Student: The target is the LytTR-type domain of RcoM, a CO-responsive transcriptional regulator from Rhodospirillum rubrum: VPLGLGETTEFVDTAGVIYLEADGHYSRVHTAFGHSFCPLALAELERRLDPDQFLRVHRSYIVALAHVRAFRKRESGGLLVMDTGAGDLVPIGRAQVTRLRGLLAI

The starting binder is a nanobody, numbered sequentially along its chain: EVQLVESGGGLVKPGGSLRLSCAASGFTFSNYYLAWFRQAPGKEREFVSAITDDGSTYYVDSVKGRFTISRDNAKNSLYLQMNSLRAEDTAVYYCAAFSITLAPFSMRQYWGQGTLVTVSS

A model of the two together, with the target as the first chain:
């Protein structure tokens, strides 16, 4: 019997992260293949993740800038279309839209 | 080789108690975030409880006051004391360990094969 059957090691690195979503005291890491539990809250993630690569766009979301497919403007802030298979929608607050445009050079 | 092995599951009547154990081999728990998840038939795997490397604990609301998570780093073991068990607690219970770095972000997770808990009359 192979060692590790039922003992799956799952690995997520920076390039695989599309966005992170708050879930109580922890978070969900969204990738192209679904999502994974992350035992760190968004506040800790925001403090330590590279701000050139990640932006806290909402109290419940951090996005990887490389994986923002589109921005849909609204009266107050907007919606980001993420590079998931389903094109997940992530809200962005008005204050963060200016920061996003600067980081994406748009 | 890294392994997590759960034990302590079984059949128990409503209101009863069980203590689940998870033993690690091939690595030491001391710097890991540890958790229990469960999966009932036909349902997605759900979070039950976690304990951080510094000892802080978290519980899903449905088990608060009935379940207690603990770790014994000297024995490389994680525990879940389950009291006042209910039929809805019936599930396969999984032990999980998480290693996370943040500059750059990298997350590695290990899962056990699970232990069955059945709460039935």
């Amino acid at each position: 019997v192979p060692l590790g059957l039922g003992e799956t090691t799952e690995f997520v690195d920076t390039a695989g992260v599309i966005y992170l979503e708050a879930d109580g005291h922890y978070s969900r890491v969204h990738t192209a293949f679904g999502h994974s539990f992350c035992p760190l809250a968004l506040a800790e993630l925001e403090r330590r993740l590279d701000p050139d690569q990640f932006l806290r766009v909402h109290r419940s979301y951090i996005v990887a800038l490389a994986h923002v497919r589109a921005f849909r403007k609204r009266e107050s802030g907007g919606l980001l279309v993420m590079d998931t298979g389903a094109g997940d929608l992530v809200p962005i607050g008005r204050a963060q839209v200016t920061r996003l445009r600067g980081l994406l050079a748009i | 080789e890294v392994q997590l092995v759960e034990s302590g599951g079984g059949l128990v009547k409503p209101g009863g108690s069980l203590r689940l154990s998870c033993a690690a081999s091939g690595f030491t728990f001391s710097n890991y975030y540890l958790a229990w998840f469960r999966q009932a038939p036909g349902k997605e795997r759900e979070f039950v409880s976690a304990i951080t490397d510094d000892g802080s604990t978290y519980y899903v609301d449905s088990v608060k006051g009935r379940f207690t998570i603990s770790r014994d780093n000297a024995k490389n073991s994680l525990y879940l004391q389950m009291n006042s068990l209910r039929a809805e607690d019936t599930a396969v219970y999984y032990c999980a360990a998480f290693s996370i770095t943040l500059a750059p972000f990298s997350m590695r997770q290990y899962w056990g094969q699970g232990t069955l808990v059945t709460v039935s009359s």

Tutor: All the structures and effects we discuss are computed predictions, not measurements.

Student: Could swapping binder Leu102 to Glu weaken the interaction?

Tutor: Yes, it probably does, though the prediction is uncertain. This CDR3 leucine rests against target Leu40 and Arg48. Glutamate forms a salt bridge with Arg48 but loses Leu40, so the charge may not repay the lost hydrophobic contact. Leucine stays.

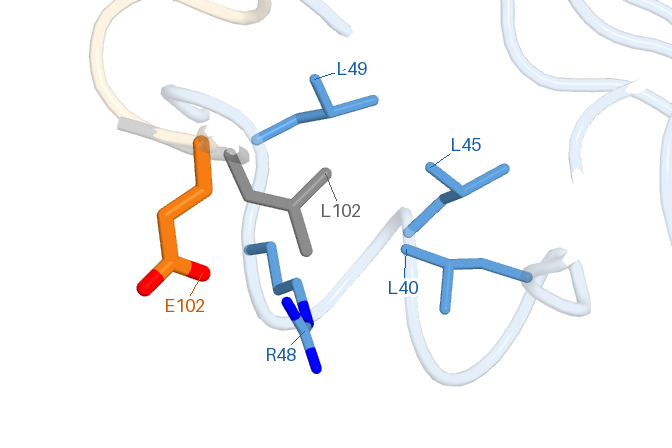
Leu102 to Glu, with the old side chain gray, the new one orange, and target Leu40, Leu45, Arg48 and Leu49 blue. In every panel, a dashed line is a polar contact in that particular model; a bond that most other predictions lack is treated as absent in the text.

Student: Which way does binding move with Gln109 to Thr?

Tutor: Sharply upward in the prediction, making this the baseline. Both residues pair their CDR3 backbone with that of target Glu10, although threonine gives up glutamine's other contacts there. Its beta-branched shape favors extended backbones, which may steady the pairing with this target strand.

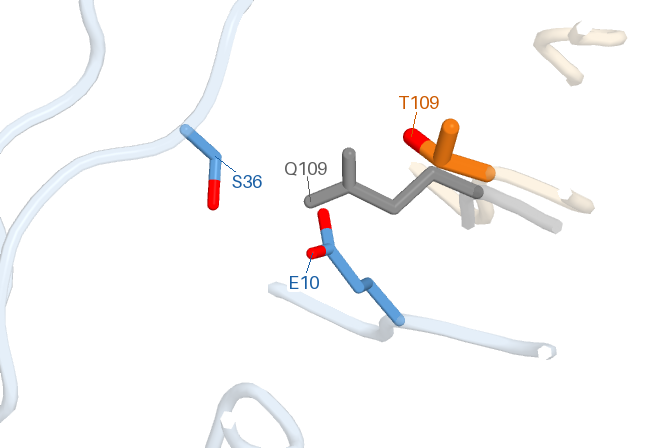
Gln109 to Thr, beside target Glu10 and Ser36.

Student: Does combining Pro104 to Leu, Thr109 to His and Tyr110 to Leu enhance affinity?

Tutor: No, predicted affinity is greatly diminished. In the baseline, these CDR3 residues respectively graze target Thr14, pair with Glu10 and lie against Thr9. The mutant cannot be placed reliably on the target, so contacts cannot tell us which swap hurts. None is kept.

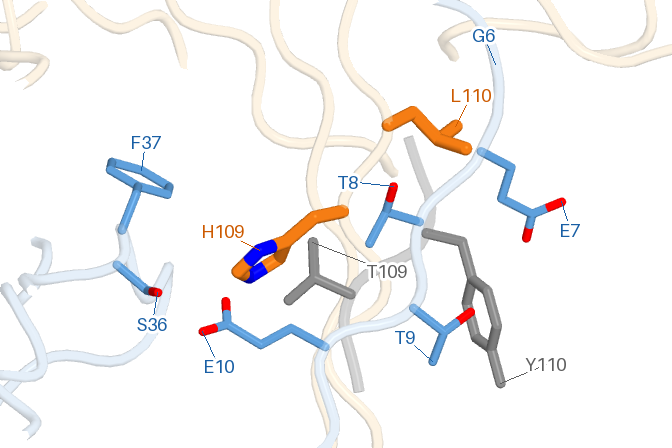
Thr109 to His and Tyr110 to Leu, near target Thr9, Glu10, Ser36 and Phe37.

Student: Does Thr109 to Ser improve recognition of the target?

Tutor: No, modelled recognition worsens, so threonine stays. Serine preserves the backbone pairing with target Glu10 and adds a hydrogen bond to it. It retains the hydroxyl but lacks the methyl group, suggesting that threonine's branching matters.

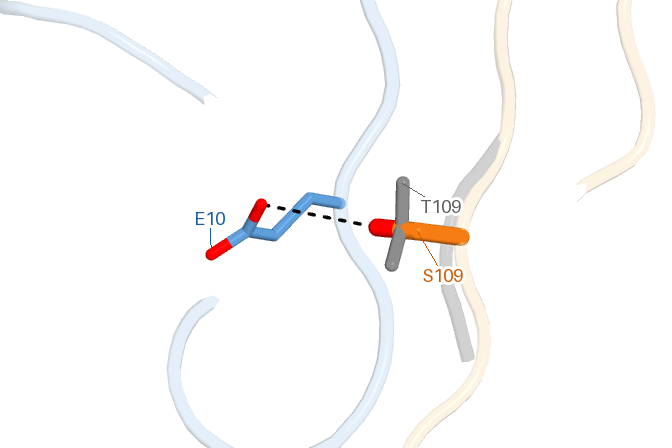
Thr109 to Ser, next to target Glu10.

Student: Does Arg108 to Phe weaken the interaction?

Tutor: No, the predicted interaction is essentially unaffected. Either side chain at this CDR3 position leans on target Phe11, so that contact seems not to need a positive charge. The baseline keeps arginine.

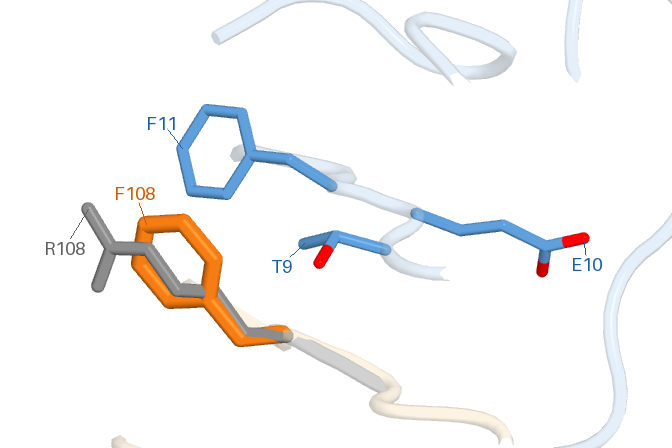
Arg108 to Phe, with target Thr9, Glu10 and Phe11.

Student: Could Phe98 to Ile weaken binding?

Tutor: Unlikely; it is predicted to strengthen it, and joins the baseline. Isoleucine in CDR3 touches target Phe37 and Pro39 just as phenylalanine does, while binder Met107 gains contact with target Phe37. The smaller hydrophobic side chain may let its neighbors settle better around that ring.

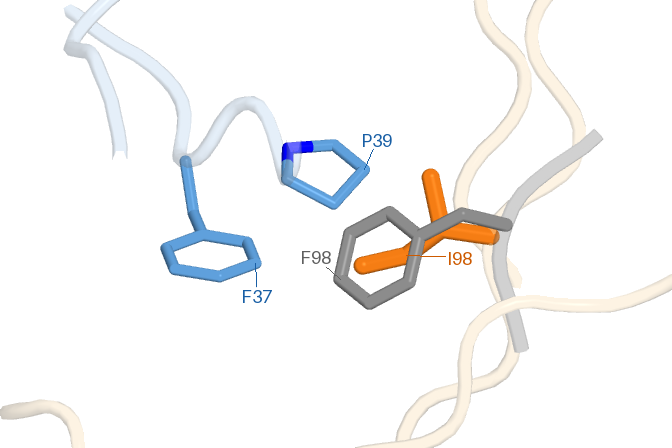
Phe98 to Ile, beside target Phe37 and Pro39.

Student: Which direction does binding take with Pro104 to Tyr, Phe105 to Ile and Arg108 to Met?

Tutor: Steeply downward in the prediction, so the baseline stands. Binder Phe105 ordinarily nestles among target Val12, Thr14, Val17 and Leu49, with its backbone bonded to Thr14. Binder Pro104 brushes that threonine, and Arg108 meets target Phe11. The mutant has no dependable bound arrangement. Losing the aromatic anchor is a plausible cause, but the swaps cannot be separated.

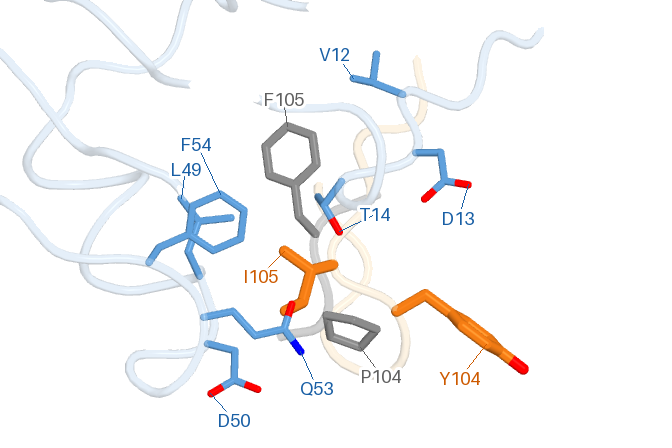
Phe105 to Ile and Pro104 to Tyr, near target Val12, Asp13, Thr14 and Leu49.

Student: Does the Thr109 to Arg mutant show higher affinity than the baseline?

Tutor: No, its computed affinity is far lower, and it is dropped. Arginine keeps the backbone pairing and adds a salt bridge to target Glu10 and a hydrogen bond to Ser36. However, binder Ile98 loses target Pro39, and binder Phe105 loses target Val12. Accommodating the long side chain may disturb hydrophobic packing elsewhere.

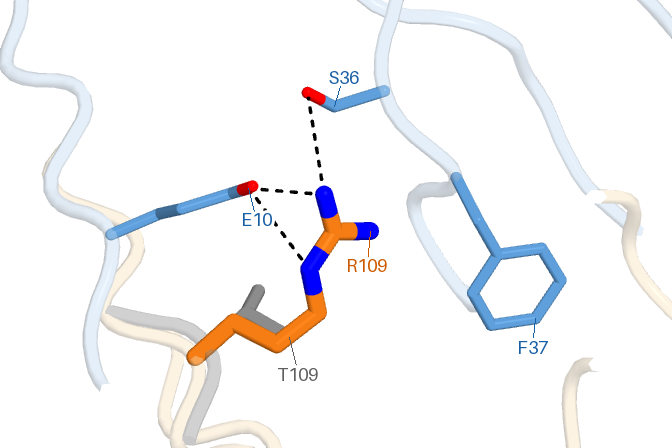
Thr109 to Arg, with target Glu10, Ser36 and Phe37.

Student: With Ile98 now in the binder, does Thr109 to Ser improve recognition?

Tutor: No, predicted recognition worsens again. Serine holds only the backbone pairing with target Glu10, and binder Tyr58 loses touch with target His25. Threonine stays, its advantage in both backgrounds consistent with a role for branching.

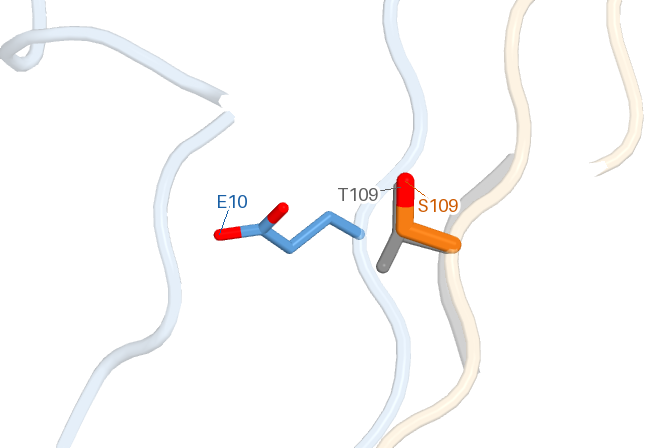
Thr109 to Ser, beside target Glu10.

Student: Does Thr109 to His, on its own, weaken the interaction?

Tutor: Yes, the modelled interaction weakens, so it is set aside. Histidine retains the backbone pairing, adds hydrogen bonds to target Glu10 and the backbone of target Phe37, and presses against that phenylalanine. Extra contacts here seem to matter less than a compact shape suited to a strand.

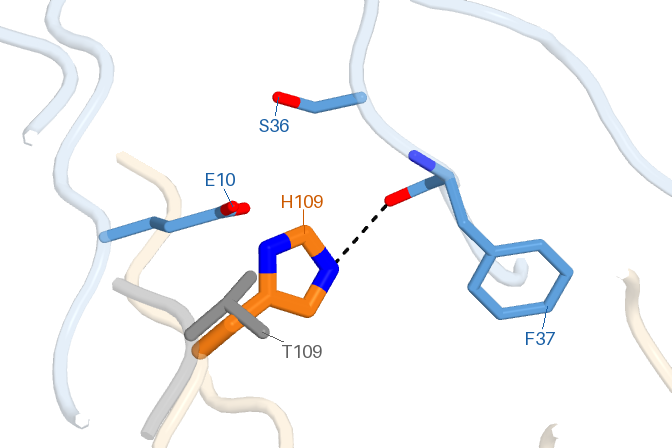
Thr109 to His, near target Glu10, Ser36 and Phe37.

Student: Could Tyr58 to Ile, Thr101 to Ser and Leu102 to Phe together weaken binding?

Tutor: Unlikely; they are expected to strengthen it, and all enter the baseline. In CDR2, Ile58 keeps target His25 but releases Tyr26. In CDR3, position 101 has no lasting target contact either way, while Phe102 keeps target Leu40, Leu45 and Arg48 and also reaches Leu49. Fuller coverage of that leucine patch could explain the gain, though no swap is isolated.

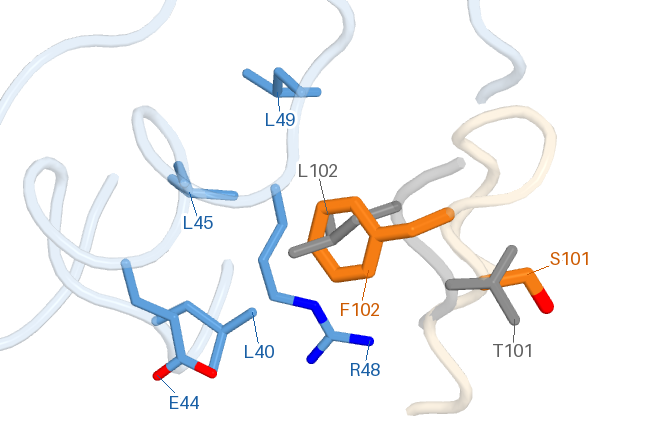
Leu102 to Phe and Thr101 to Ser, with target Leu40, Leu45, Arg48 and Leu49.

Student: Where does binding go with Tyr33 to Met?

Tutor: Downward, by prediction, so tyrosine remains. Both side chains reach from CDR1 to target Pro39 and Leu40, so the contacts do not explain the decline. A rigid aromatic ring may suit proline better than a flexible chain does.

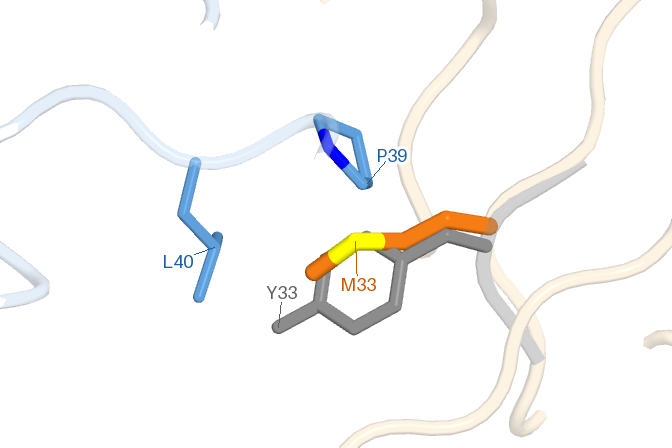
Tyr33 to Met, beside target Pro39 and Leu40.

Student: Does the Ile58 to Thr mutant have enhanced affinity?

Tutor: No, predicted affinity is comparable, and isoleucine stays. The smaller, more polar threonine still touches target His25, suggesting that this contact does not demand a strongly hydrophobic partner.

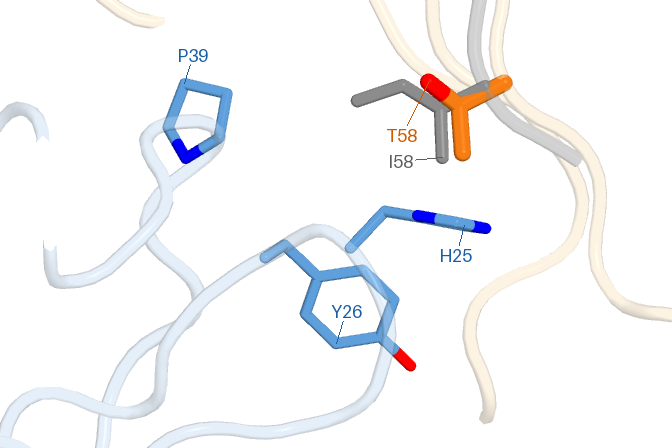
Ile58 to Thr, near target His25, Tyr26 and Pro39.

Student: Do Phe102 to Trp, Ser106 to Leu and Met107 to Val improve recognition?

Tutor: No, computed recognition is much worse, and none is kept. Tryptophan covers the same patch, but the binder shifts. Position 106 moves from target Phe11 to Ala15. Position 107 trades backbone pairing with target Val12 and packing against target Val29, Phe37 and Cys38 for a hydrogen bond to Thr14. Binder Phe105 loses its own bonds to that threonine. Valine may be too short to replace methionine, though the other swaps could contribute.

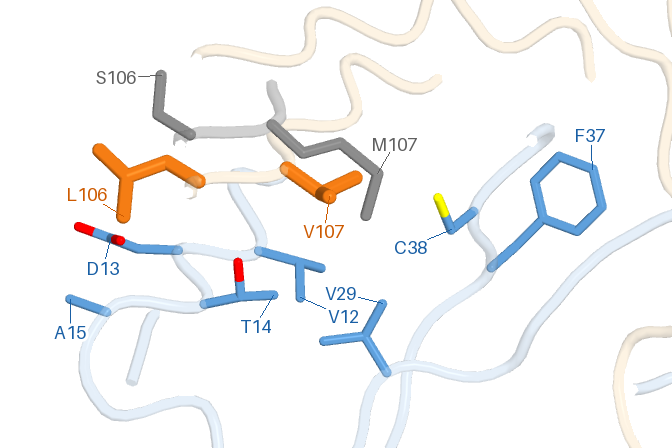
Met107 to Val and Ser106 to Leu, with target Val12, Thr14, Ala15, Val29, Phe37 and Cys38.

Student: Do Ile100 to Met, Phe102 to Trp and Tyr110 to His weaken the interaction?

Tutor: No, it is predicted to stay about the same, so the baseline holds. Within CDR3, Met100 retains target Pro39 and Leu40, Trp102 retains the leucine patch, and His110 hydrogen-bonds to target Thr9 instead of packing against it. Tryptophan's acceptability here hints that the previous mutant suffers from its swaps at 106 or 107.

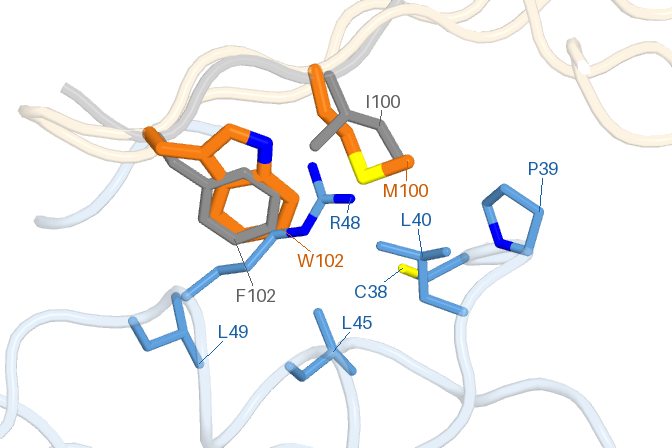
Phe102 to Trp and Ile100 to Met, near target Pro39, Leu40, Leu45, Arg48 and Leu49.

Student: Could Ala50 to Tyr, Ile58 to His and Pro104 to His weaken binding?

Tutor: Yes, weaker binding is predicted, and they are dropped. In CDR2, Ala50 only skims target Phe37, whereas tyrosine contacts target Tyr26, Phe37 and Pro39 and bonds to the backbone of His25. Positions 58 and 104 keep their partners. Elsewhere, binder Glu1 approaches the like-charged target Glu7, and binder Trp111 loses packing against target Thr8. Those costs may outweigh the gains, but no single swap can be blamed.

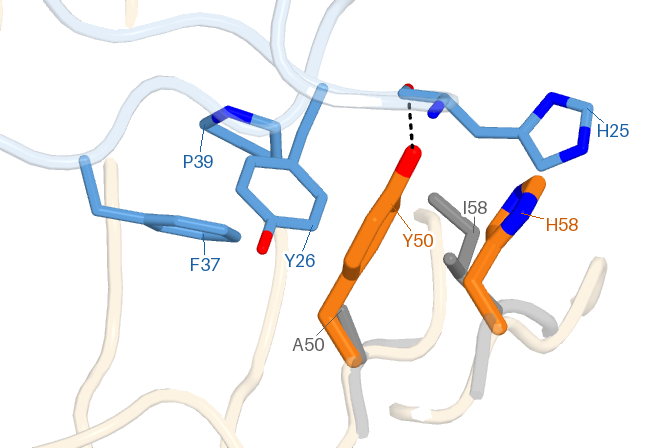
Ala50 to Tyr and Ile58 to His, with target His25, Tyr26, Phe37 and Pro39.

Student: Which design is best overall?

Tutor: The one carrying Tyr58 to Ile, Phe98 to Ile, Thr101 to Ser, Leu102 to Phe and Gln109 to Thr. Its interface is confidently modelled, and its predicted binding is far better than at the start: EVQLVESGGGLVKPGGSLRLSCAASGFTFSNYYLAWFRQAPGKEREFVSAITDDGSTIYVDSVKGRFTISRDNAKNSLYLQMNSLRAEDTAVYYCAAISISFAPFSMRTYWGQGTLVTVSS

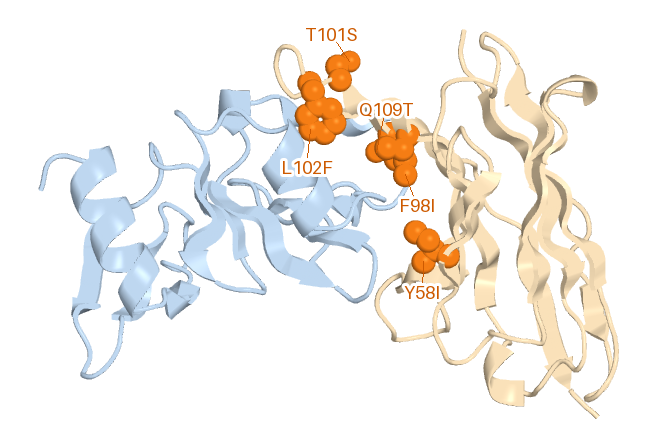
The final complex, with the target pale blue, the binder pale orange and the changed side chains as orange spheres.

Student: What does this target want from a binder?

Tutor: The predictions favor backbone pairing along a target strand: binder Phe105, Met107, Thr109 and framework Trp111 meet target Thr14, Val12, Glu10 and Thr8, respectively. At 109, small, branched threonine outperforms glutamine, serine, histidine and arginine, even when they make more contacts.

They also favor hydrophobic cover alongside that strand. Binder Tyr33, Ile98 and Ile100 spread over target Phe37, Pro39 and Leu40, helped by the nanobody's framework Phe37 and Phe47. Tyrosine is preferred to methionine at 33, and isoleucine to phenylalanine at 98. An aromatic residue at 102 appears to suit the target's leucine patch, and Phe105 and the long Met107 look worth preserving, although that evidence comes from combined swaps. Binder positions 58 and 108 tolerate some variety.

The predictions argue against trading hydrophobic packing for salt bridges, and against changing several residues at once in the binder's 104 to 110 stretch.